# Fitting a nanobody to a charged site on an HD domain protein

This site on an HD domain-containing protein mixes many acidic side chains with a few basic ones and some nonpolar surface. Charged groups are well solvated, so a binder that covers them has to make up for the water it displaces.

The target sequence is: MSTIGAGILAAMPLHTLSDVHGESGLRQRLSLEAERKLPDPERVSAALDFAAELHREDAYGREPYLNHLLRVSIRIVSHYEVHDTDVVVAGLLHDAAEDHAAELAGPHATPAEQTTAALAALTTRFGPRVANLVAAVTNPASEPGEDRHIRYREHVAAALERDPWARVVKISDFTDNGVGILYADEQAVMHKLATKYRPLTGVYRDLITRADTPLAAHVKQHILDQLDTADARFDAILGGAND

The starting nanobody is: EVQLVESGGGLVQPGGSLRLSCAASGRAVSILIMAWYRQAPGKGRELVAGITNRGDTEYADSVKGRFTISRDNAKNTLYLQMNSLRPEDTAVYYCAARYRRYPFDDDFDESTMAYWGQGTLVTVSS

Predicted starting complex, target first:
Amino acid sequence: MSTIGAGILAAMPLHTLSDVHGESGLRQRLSLEAERKLPDPERVSAALDFAAELHREDAYGREPYLNHLLRVSIRIVSHYEVHDTDVVVAGLLHDAAEDHAAELAGPHATPAEQTTAALAALTTRFGPRVANLVAAVTNPASEPGEDRHIRYREHVAAALERDPWARVVKISDFTDNGVGILYADEQAVMHKLATKYRPLTGVYRDLITRADTPLAAHVKQHILDQLDTADARFDAILGGAND
Amino acid sequence: EVQLVESGGGLVQPGGSLRLSCAASGRAVSILIMAWYRQAPGKGRELVAGITNRGDTEYADSVKGRFTISRDNAKNTLYLQMNSLRPEDTAVYYCAARYRRYPFDDDFDESTMAYWGQGTLVTVSS
């Protein structure tokens, strides 16, 4: 396994690092950041191995889903300057209950119990704060007759209003999807993603500007600039599809 | 490799009920995006109902309130419960599946589906 120099790793934009060095480069970058900046980096390694196994068959466009999870957590520790191991671990695990509740809950949980049992399993393995962060970013089941996109926006606004650190995790997740939209394989996929994501940028702007969002002012400004970039990309995709 | 086998079709009177099953092998249904399609004689194939890997569902307008898509992870099986059946529901019903391509993937366009069952015939006649 080749080792990439720390200066090169630090200089590469996250999606470029994924394109050039793949999962191996992303793992090296996160390991470096965790060792240098976090008090208990072994917890990051444990969560990463867990997420890799859990999401082993999941994809994110043309790449493994794990690459998205790695970029989310690297953004938290590096770009957001958040040196809180629970939050970085929550970045790796943020879709664990959403995507794999049945697997986490085990064979004895009923369908109605699966999310609760999955979160209990995460509590046992990674502690209550990590599990609470994951819970805050896990979407509730849609009700019959509800517009799924409206329900999602209302959940995001309400849940993340109450949990500032879950807000940080979810903003990193959204930023990865938004600024990464141009790396999707197909224009039809870009259009579907832009349609779903464009209405959310206002929600995230409101959340990031709140006084209780636990990020430095220059980090908040960076995120607002990233949301402007994402909006410009969404608008280009949606306008191009109409043309 | 995912293999899909439908069952449960048959002849039923209008207003009756049927439950279609789609047994999956090779991969767990909990990680797949799955859907039911149908093709009436002389017509194109159309979406009936879909379910994402996360459990979100979508229904064609013509079946809303009458049909329910679900899955049973322990049996690795997708279901379509069809109630209040009408003669226009007469068709061959197909189970289809694919992997998620991106987060929040809820695309049920038939062109995206990678794996298909053989079909099961449902006939609704008086």

Every structure here, and every gain or loss in binding, is a computational estimate and not a measurement. Numbering is sequential along each chain and follows no antibody scheme. Residues belong to the nanobody unless marked as the target's, and CDR1, CDR2 and CDR3 are its binding loops. Each variant is built on and compared with the incumbent, the best design so far.

## The charged contacts of CDR2 and CDR3

What does R54K+Y99W+R100F do to the starting design?

Prediction: The modelled interaction gets much weaker. In the starting design, R54 of CDR2 forms salt bridges with target D95 and D99, R100 of CDR3 pairs with target D58 and D99, and Y99 only grazes target E57. The variant has no reliable pose. Removing a positive charge from among these acids is a plausible cause, though the three edits cannot be separated.

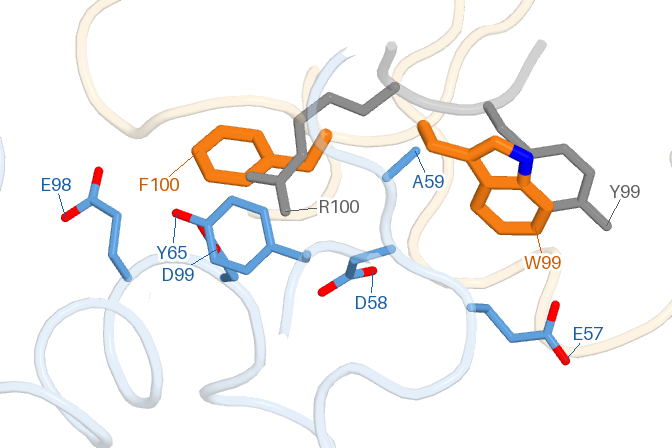
R100F and Y99W near target E57, D58, Y65 and D99, with old side chains in gray, new ones in orange and target residues in blue. Throughout, dashed lines are the polar contacts of just the one model drawn; a bond that most other predictions lack is treated as absent in the text.

How does Y99R fare alone?

Prediction: It is predicted to bind better, and becomes the incumbent. Like the tyrosine, R99 only brushes target E57, now along with target A59, while P103 loses its packing against target Y65. These contacts do not explain the gain, but a positive charge may suit the acidic surroundings even without a salt bridge.

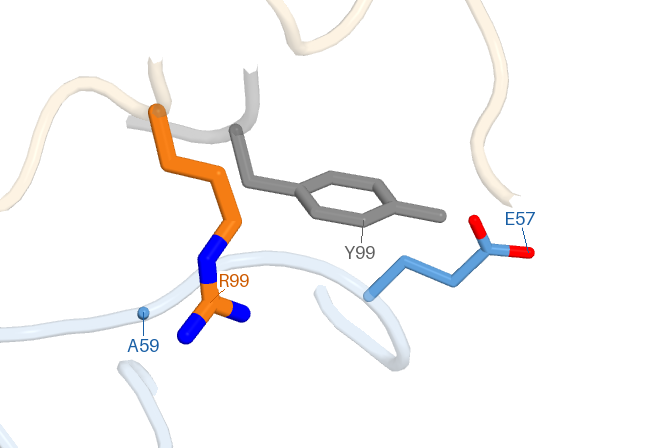
Y99R beside target E57 and A59.

What about D107W, further along CDR3?

Prediction: Computed affinity decreases sharply. D107 forms a salt bridge with target K192, and with tryptophan there the nanobody cannot be placed with confidence. The lost charge, the added bulk or both could be responsible.

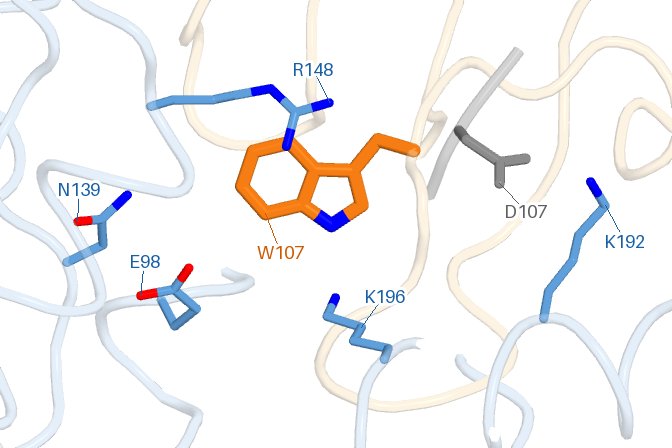
D107W with target R148, K192 and K196.

What follows from R54K+D56A+P103Y?

Prediction: This variant is predicted to bind far worse. In the incumbent, R54 pairs with target E98, D56 hydrogen bonds to the backbone of target S142 and lies against target R148, and P103 rests on target Y60. No dependable pose shows what replaces these contacts. Alanine lacks aspartate's polar group and tyrosine lacks proline's backbone restraint, so several causes are possible.

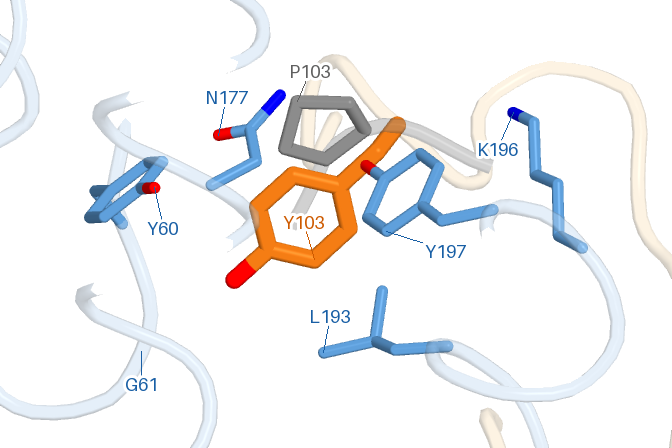
P103Y among target Y60, N177, L193 and Y197.

## CDR1 and its neighbouring loops

How does the interface respond to A28V+S30G+R100K?

Prediction: The modelled interaction gets stronger, and all three edits carry forward. The pose shifts. Where R100 pairs with target D99, K100 reaches both target D95 and D99, hydrogen bonds to target Y65 and makes a backbone hydrogen bond with target A59. In CDR1, V28 stays out of steady contact and G30 comes lightly against target D58, H100 and E103.

Elsewhere, N53 and R54 gain hydrogen bonds to the target backbone and R99 settles against target E57, while I31 and Y102 lose some packing. Lysine may fit the acidic cluster better, or glycine may let CDR1 adjust, but neither is tested alone.

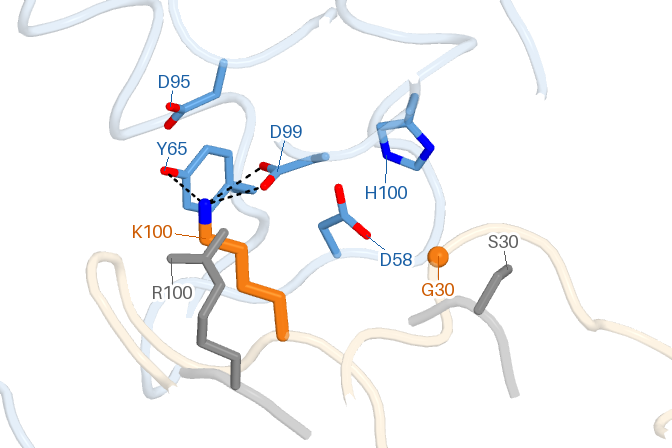
R100K and S30G with target D58, Y65, D95, D99 and H100.

What is the effect of R54F+D56L+D107E?

Prediction: The combination is predicted to impair binding severely. The incumbent's R54 pairs with target E98 and hydrogen bonds to target T115 and the backbone of target N139. D56 bonds to the backbone of target S142, and D107 lies against target K192. No convincing pose emerges, perhaps because two nonpolar side chains cannot maintain the polar contacts of CDR2.

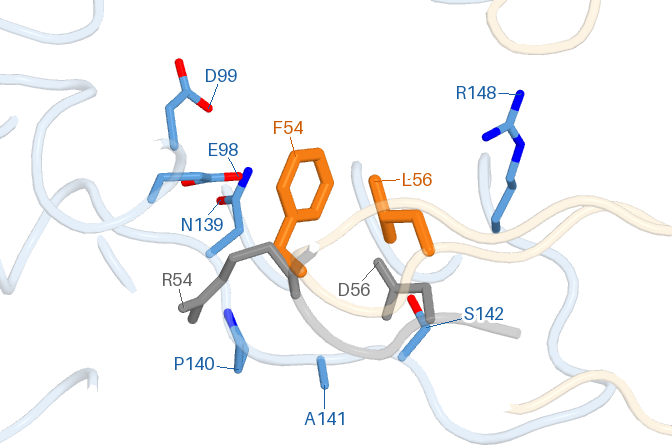
R54F and D56L near target E98, N139, S142 and R148.

Where does V29N+G30R+D106Q lead?

Prediction: Modelled affinity decreases steeply. Beforehand, V29 sits against target E103, G30 skims the same area, and D106 pairs with target R148 and K196. The variant's placement is uncertain. Glutamine cannot keep those salt bridges, and arginine may be too large at position 30 despite the acids nearby.

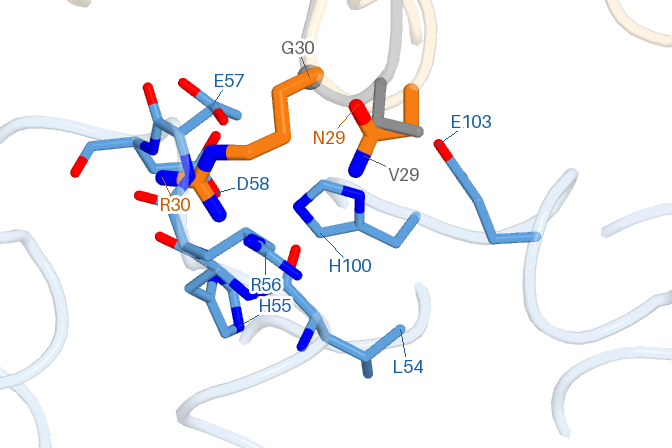
G30R and V29N, with the variant laid onto the earlier design's pose, near target D58, H100 and E103.

What does the single CDR1 edit I31S do?

Prediction: It is predicted to bind worse. I31 has no steady target contact, whereas S31 gains a hydrogen bond to target H100, so the contacts do not account for the loss. Isoleucine may help hold the loop in shape.

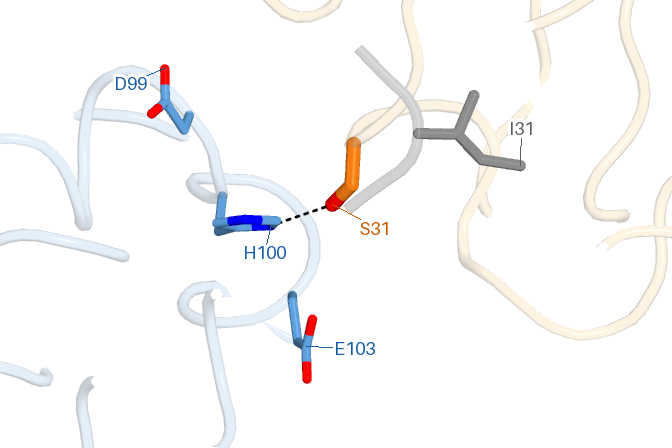
I31S, with the old binder laid onto the new pose, beside target D99, H100 and E103.

How does V29I+R54K+D106S compare?

Prediction: The modelled interaction becomes far weaker. No trustworthy pose remains. Isoleucine enlarges the side chain next to target E103, lysine offers fewer hydrogen bond donors around target E98, T115 and N139, and serine removes the charge facing target R148 and K196. Any of these could contribute.

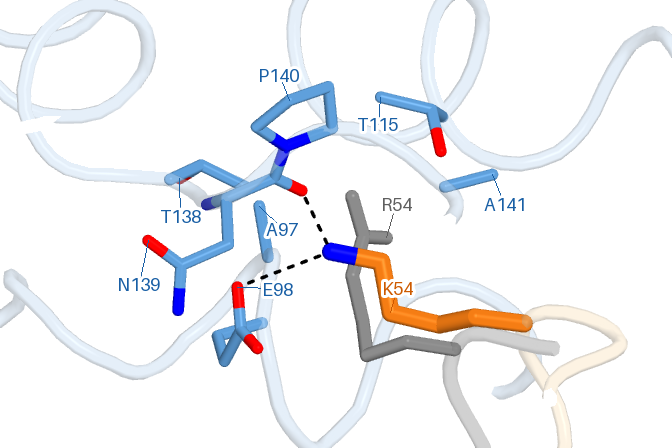
R54K among target E98, T115, N139 and P140.

And R54K+D56W+D106T?

Prediction: Computed affinity decreases. K54 keeps the links to target E98 and N139, loses target T115 and adds backbone hydrogen bonds with target S142. W56 spreads over target A141, S142, E146, R148 and R151. T106 hydrogen bonds to target R148 in place of the aspartate's salt bridges, and D107 picks up target K196. The new contacts may not repay the loss of two acids near the target's basic residues. This variant also shows that lysine at 54 can be compatible with a defined pose.

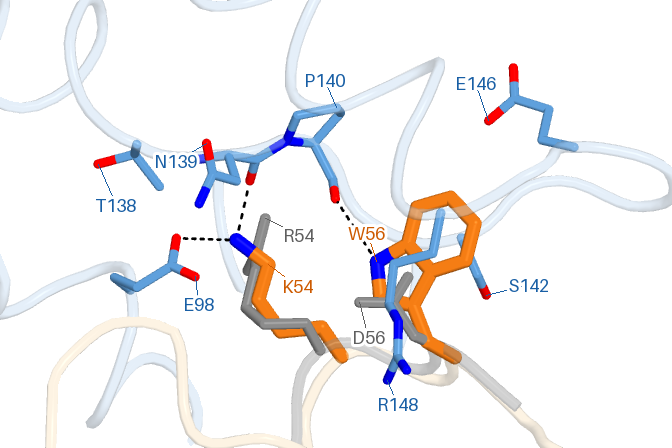
R54K and D56W with target E98, N139, S142, E146 and R148.

What happens with V29F+I33V+A114K?

Prediction: These edits are predicted to improve binding, and the variant becomes the incumbent. V29 packs only against target E103, while F29 also reaches target L54 and R56. Positions 33 and 114 make no steady contact before or after. L32 and N53 gain packing against target D99, although N53 and K100 each give up a hydrogen bond and D56 leaves target R148. The ring's wider reach is the most visible explanation, but the added charge of K114 or the smaller V33 could also matter.

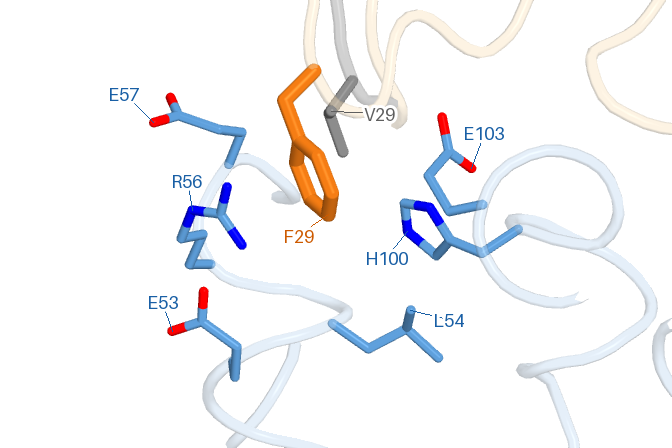
V29F beside target L54, R56 and E103.

## Along CDR3 and across to CDR1

What comes of R54T+K100Y+R101L?

Prediction: The variant is expected to bind much worse. In the incumbent, R54, K100 and R101 form salt bridges with target E98, D99 and E186, respectively. With all three neutral, no credible pose is found, which suggests that these acids need positive partners.

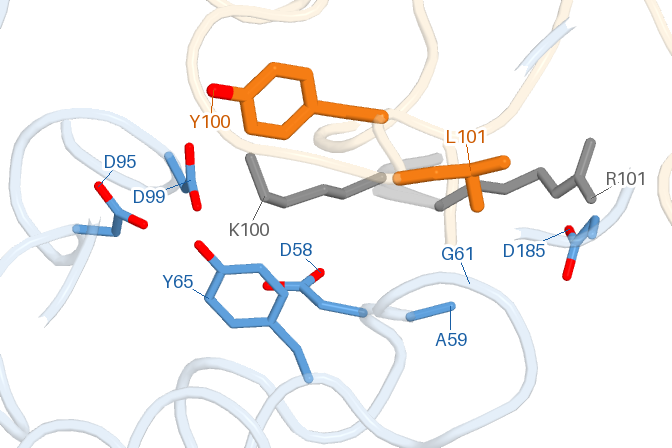
K100Y and R101L near target D58, G61, Y65, D95 and D99.

What does R99Y+D109E+T112S change?

Prediction: The modelled interaction weakens. Y99 lies against target E57 as the arginine does, but E109 loses the aspartate's salt bridge with target K192, and S112 loses a faint contact with the same lysine. L32 and N53 also lose packing. Keeping the charge at 109 does not preserve its pairing here, though the edit at 99 may explain some or all of the decrease.

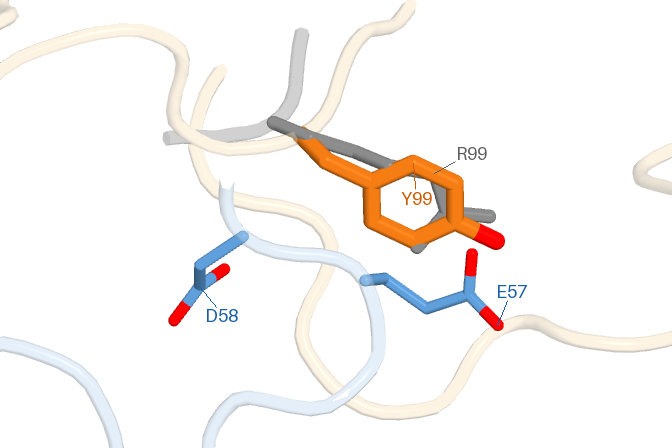
R99Y beside target E57 and D58.

How does L32N+F104L+D106W perform?

Prediction: Expected affinity decreases. N32 loses the leucine's contact with target D99. L104 keeps target K196 and adds target Y152 and Y197. W106 trades a salt bridge with target R148 for packing against target R148, H149 and Y152, and removes a like-charge approach to target E98. The broader packing seems not to make up for what is lost.

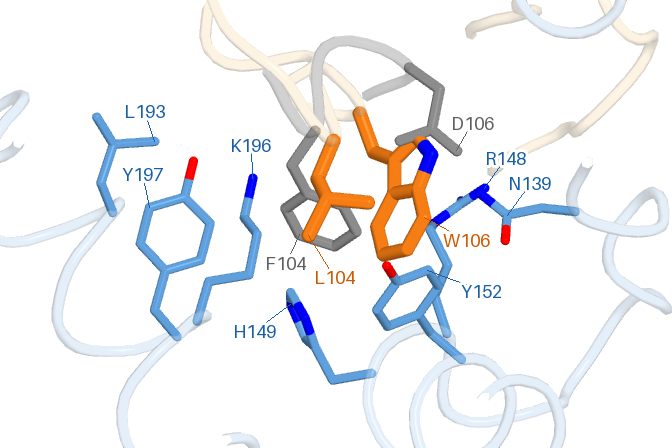
F104L and D106W among target R148, H149, Y152, K196 and Y197.

What about G30Q+R101K+Y102M?

Prediction: This set is predicted to impair binding greatly. The incumbent's G30 backbone hydrogen bonds to target E103, R101 engages target G61 and E186, and Y102 covers target V189 and L193. The variant has no well-defined pose. Charge at 101 and nonpolar character at 102 survive, so side-chain shape, or the loss of glycine's small size and flexibility, may be the issue.

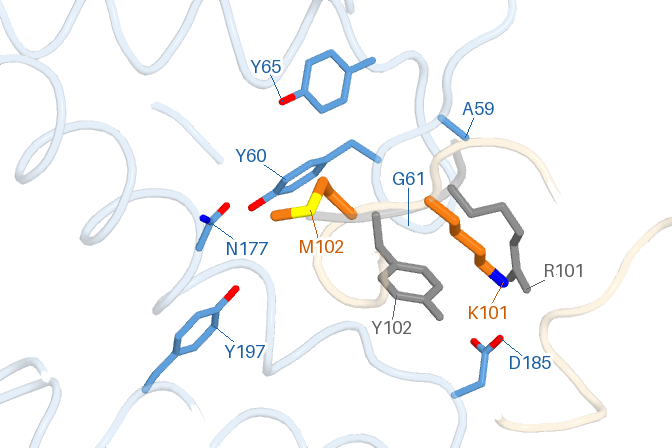
Y102M and R101K near target Y60, G61, N177 and D185.

What does R99Y do by itself?

Prediction: It is predicted to bind worse. Either side chain rests on target E57, but with tyrosine, F29 loses target R56, and L32 and N53 stop packing against target D99, even as N53 and K100 gain hydrogen bonds. Together with Y99R earlier, this supports a preference for arginine over tyrosine, plausibly for its charge.

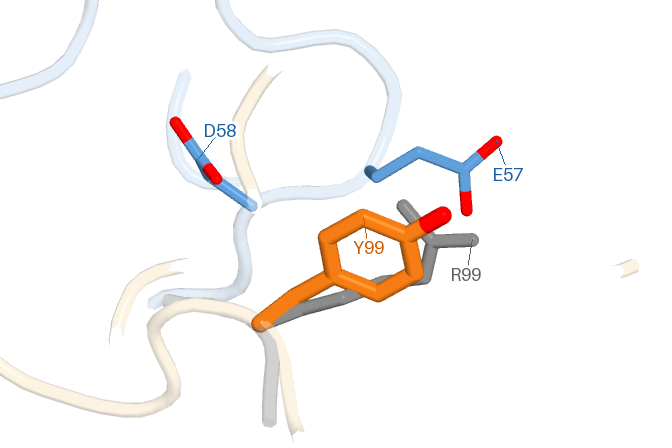
R99Y with target E57 and D58.

How does I31S behave now that F29 is nearby?

Prediction: The modelled interaction gets much weaker. I31 again has no steady contact, and S31 only grazes target D58, but the pose shifts. R27 loses its salt bridge with target E57 and approaches the like-charged target R56, while F29 leaves target R56 and E103. This fits the inference that I31 helps position its CDR1 neighbours.

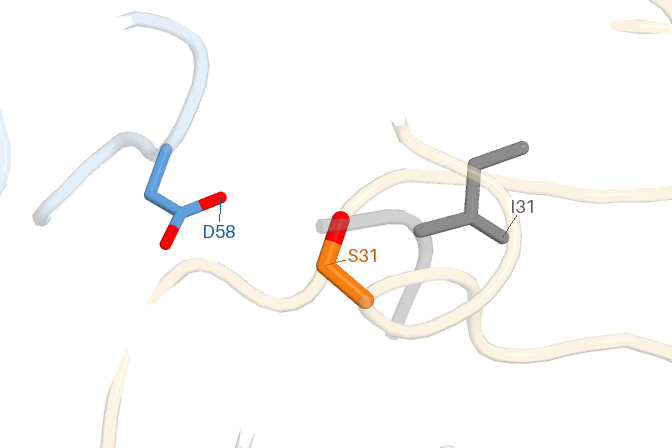
I31S, with the old binder laid onto the new pose, near target D58.

## The whole interface

The best design overall carries A28V+V29F+S30G+I33V+Y99R+R100K+A114K. It is predicted to bind far better than the start, and its interface is modelled with confidence.

Its sequence is: EVQLVESGGGLVQPGGSLRLSCAASGRVFGILVMAWYRQAPGKGRELVAGITNRGDTEYADSVKGRFTISRDNAKNTLYLQMNSLRPEDTAVYYCAARRKRYPFDDDFDESTMKYWGQGTLVTVSS

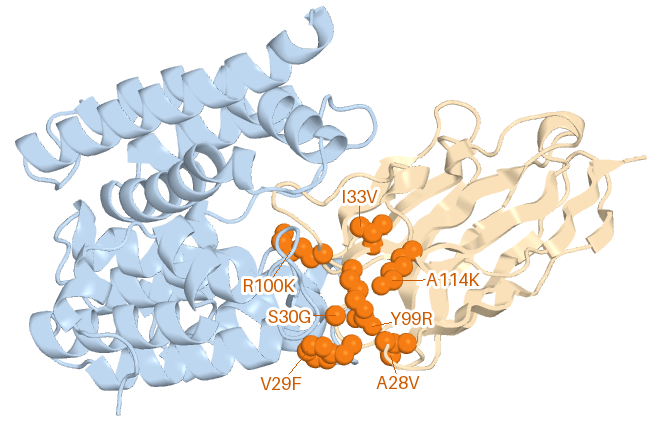
The whole final complex, with the target in pale blue, the binder in pale orange and side chains that differ from the start as orange spheres.

The predictions favor positive side chains facing the target's acids: R27 and R99 at target E57, R54 at target E98, K100 at target D99 and R101 at target E186. Facing the target's basic residues they favor aspartates, with D106 at target R148, and D107 and D109 at target K192. Of these positions, only 99 and 107 are tested by single edits, so the rest depend on grouped edits or modelled contacts.

Around the charges, the favored design places an aromatic F29 against target L54, R56 and E103, keeps a small G30 and nonpolar I31 and L32, and uses N53 for hydrogen bonds. In CDR3, Y102 covers target V189 and L193, P103 meets target Y60, and F104 lies against target K196.

The predictions argue against tyrosine at 99, tryptophan at 107, serine at 31, and combinations that put an aromatic ring at 100 or replace R54 or D106. In these models, extra contacts are no assurance of stronger binding, and the target is best served by matched charges and by keeping the residues that appear to hold them in place.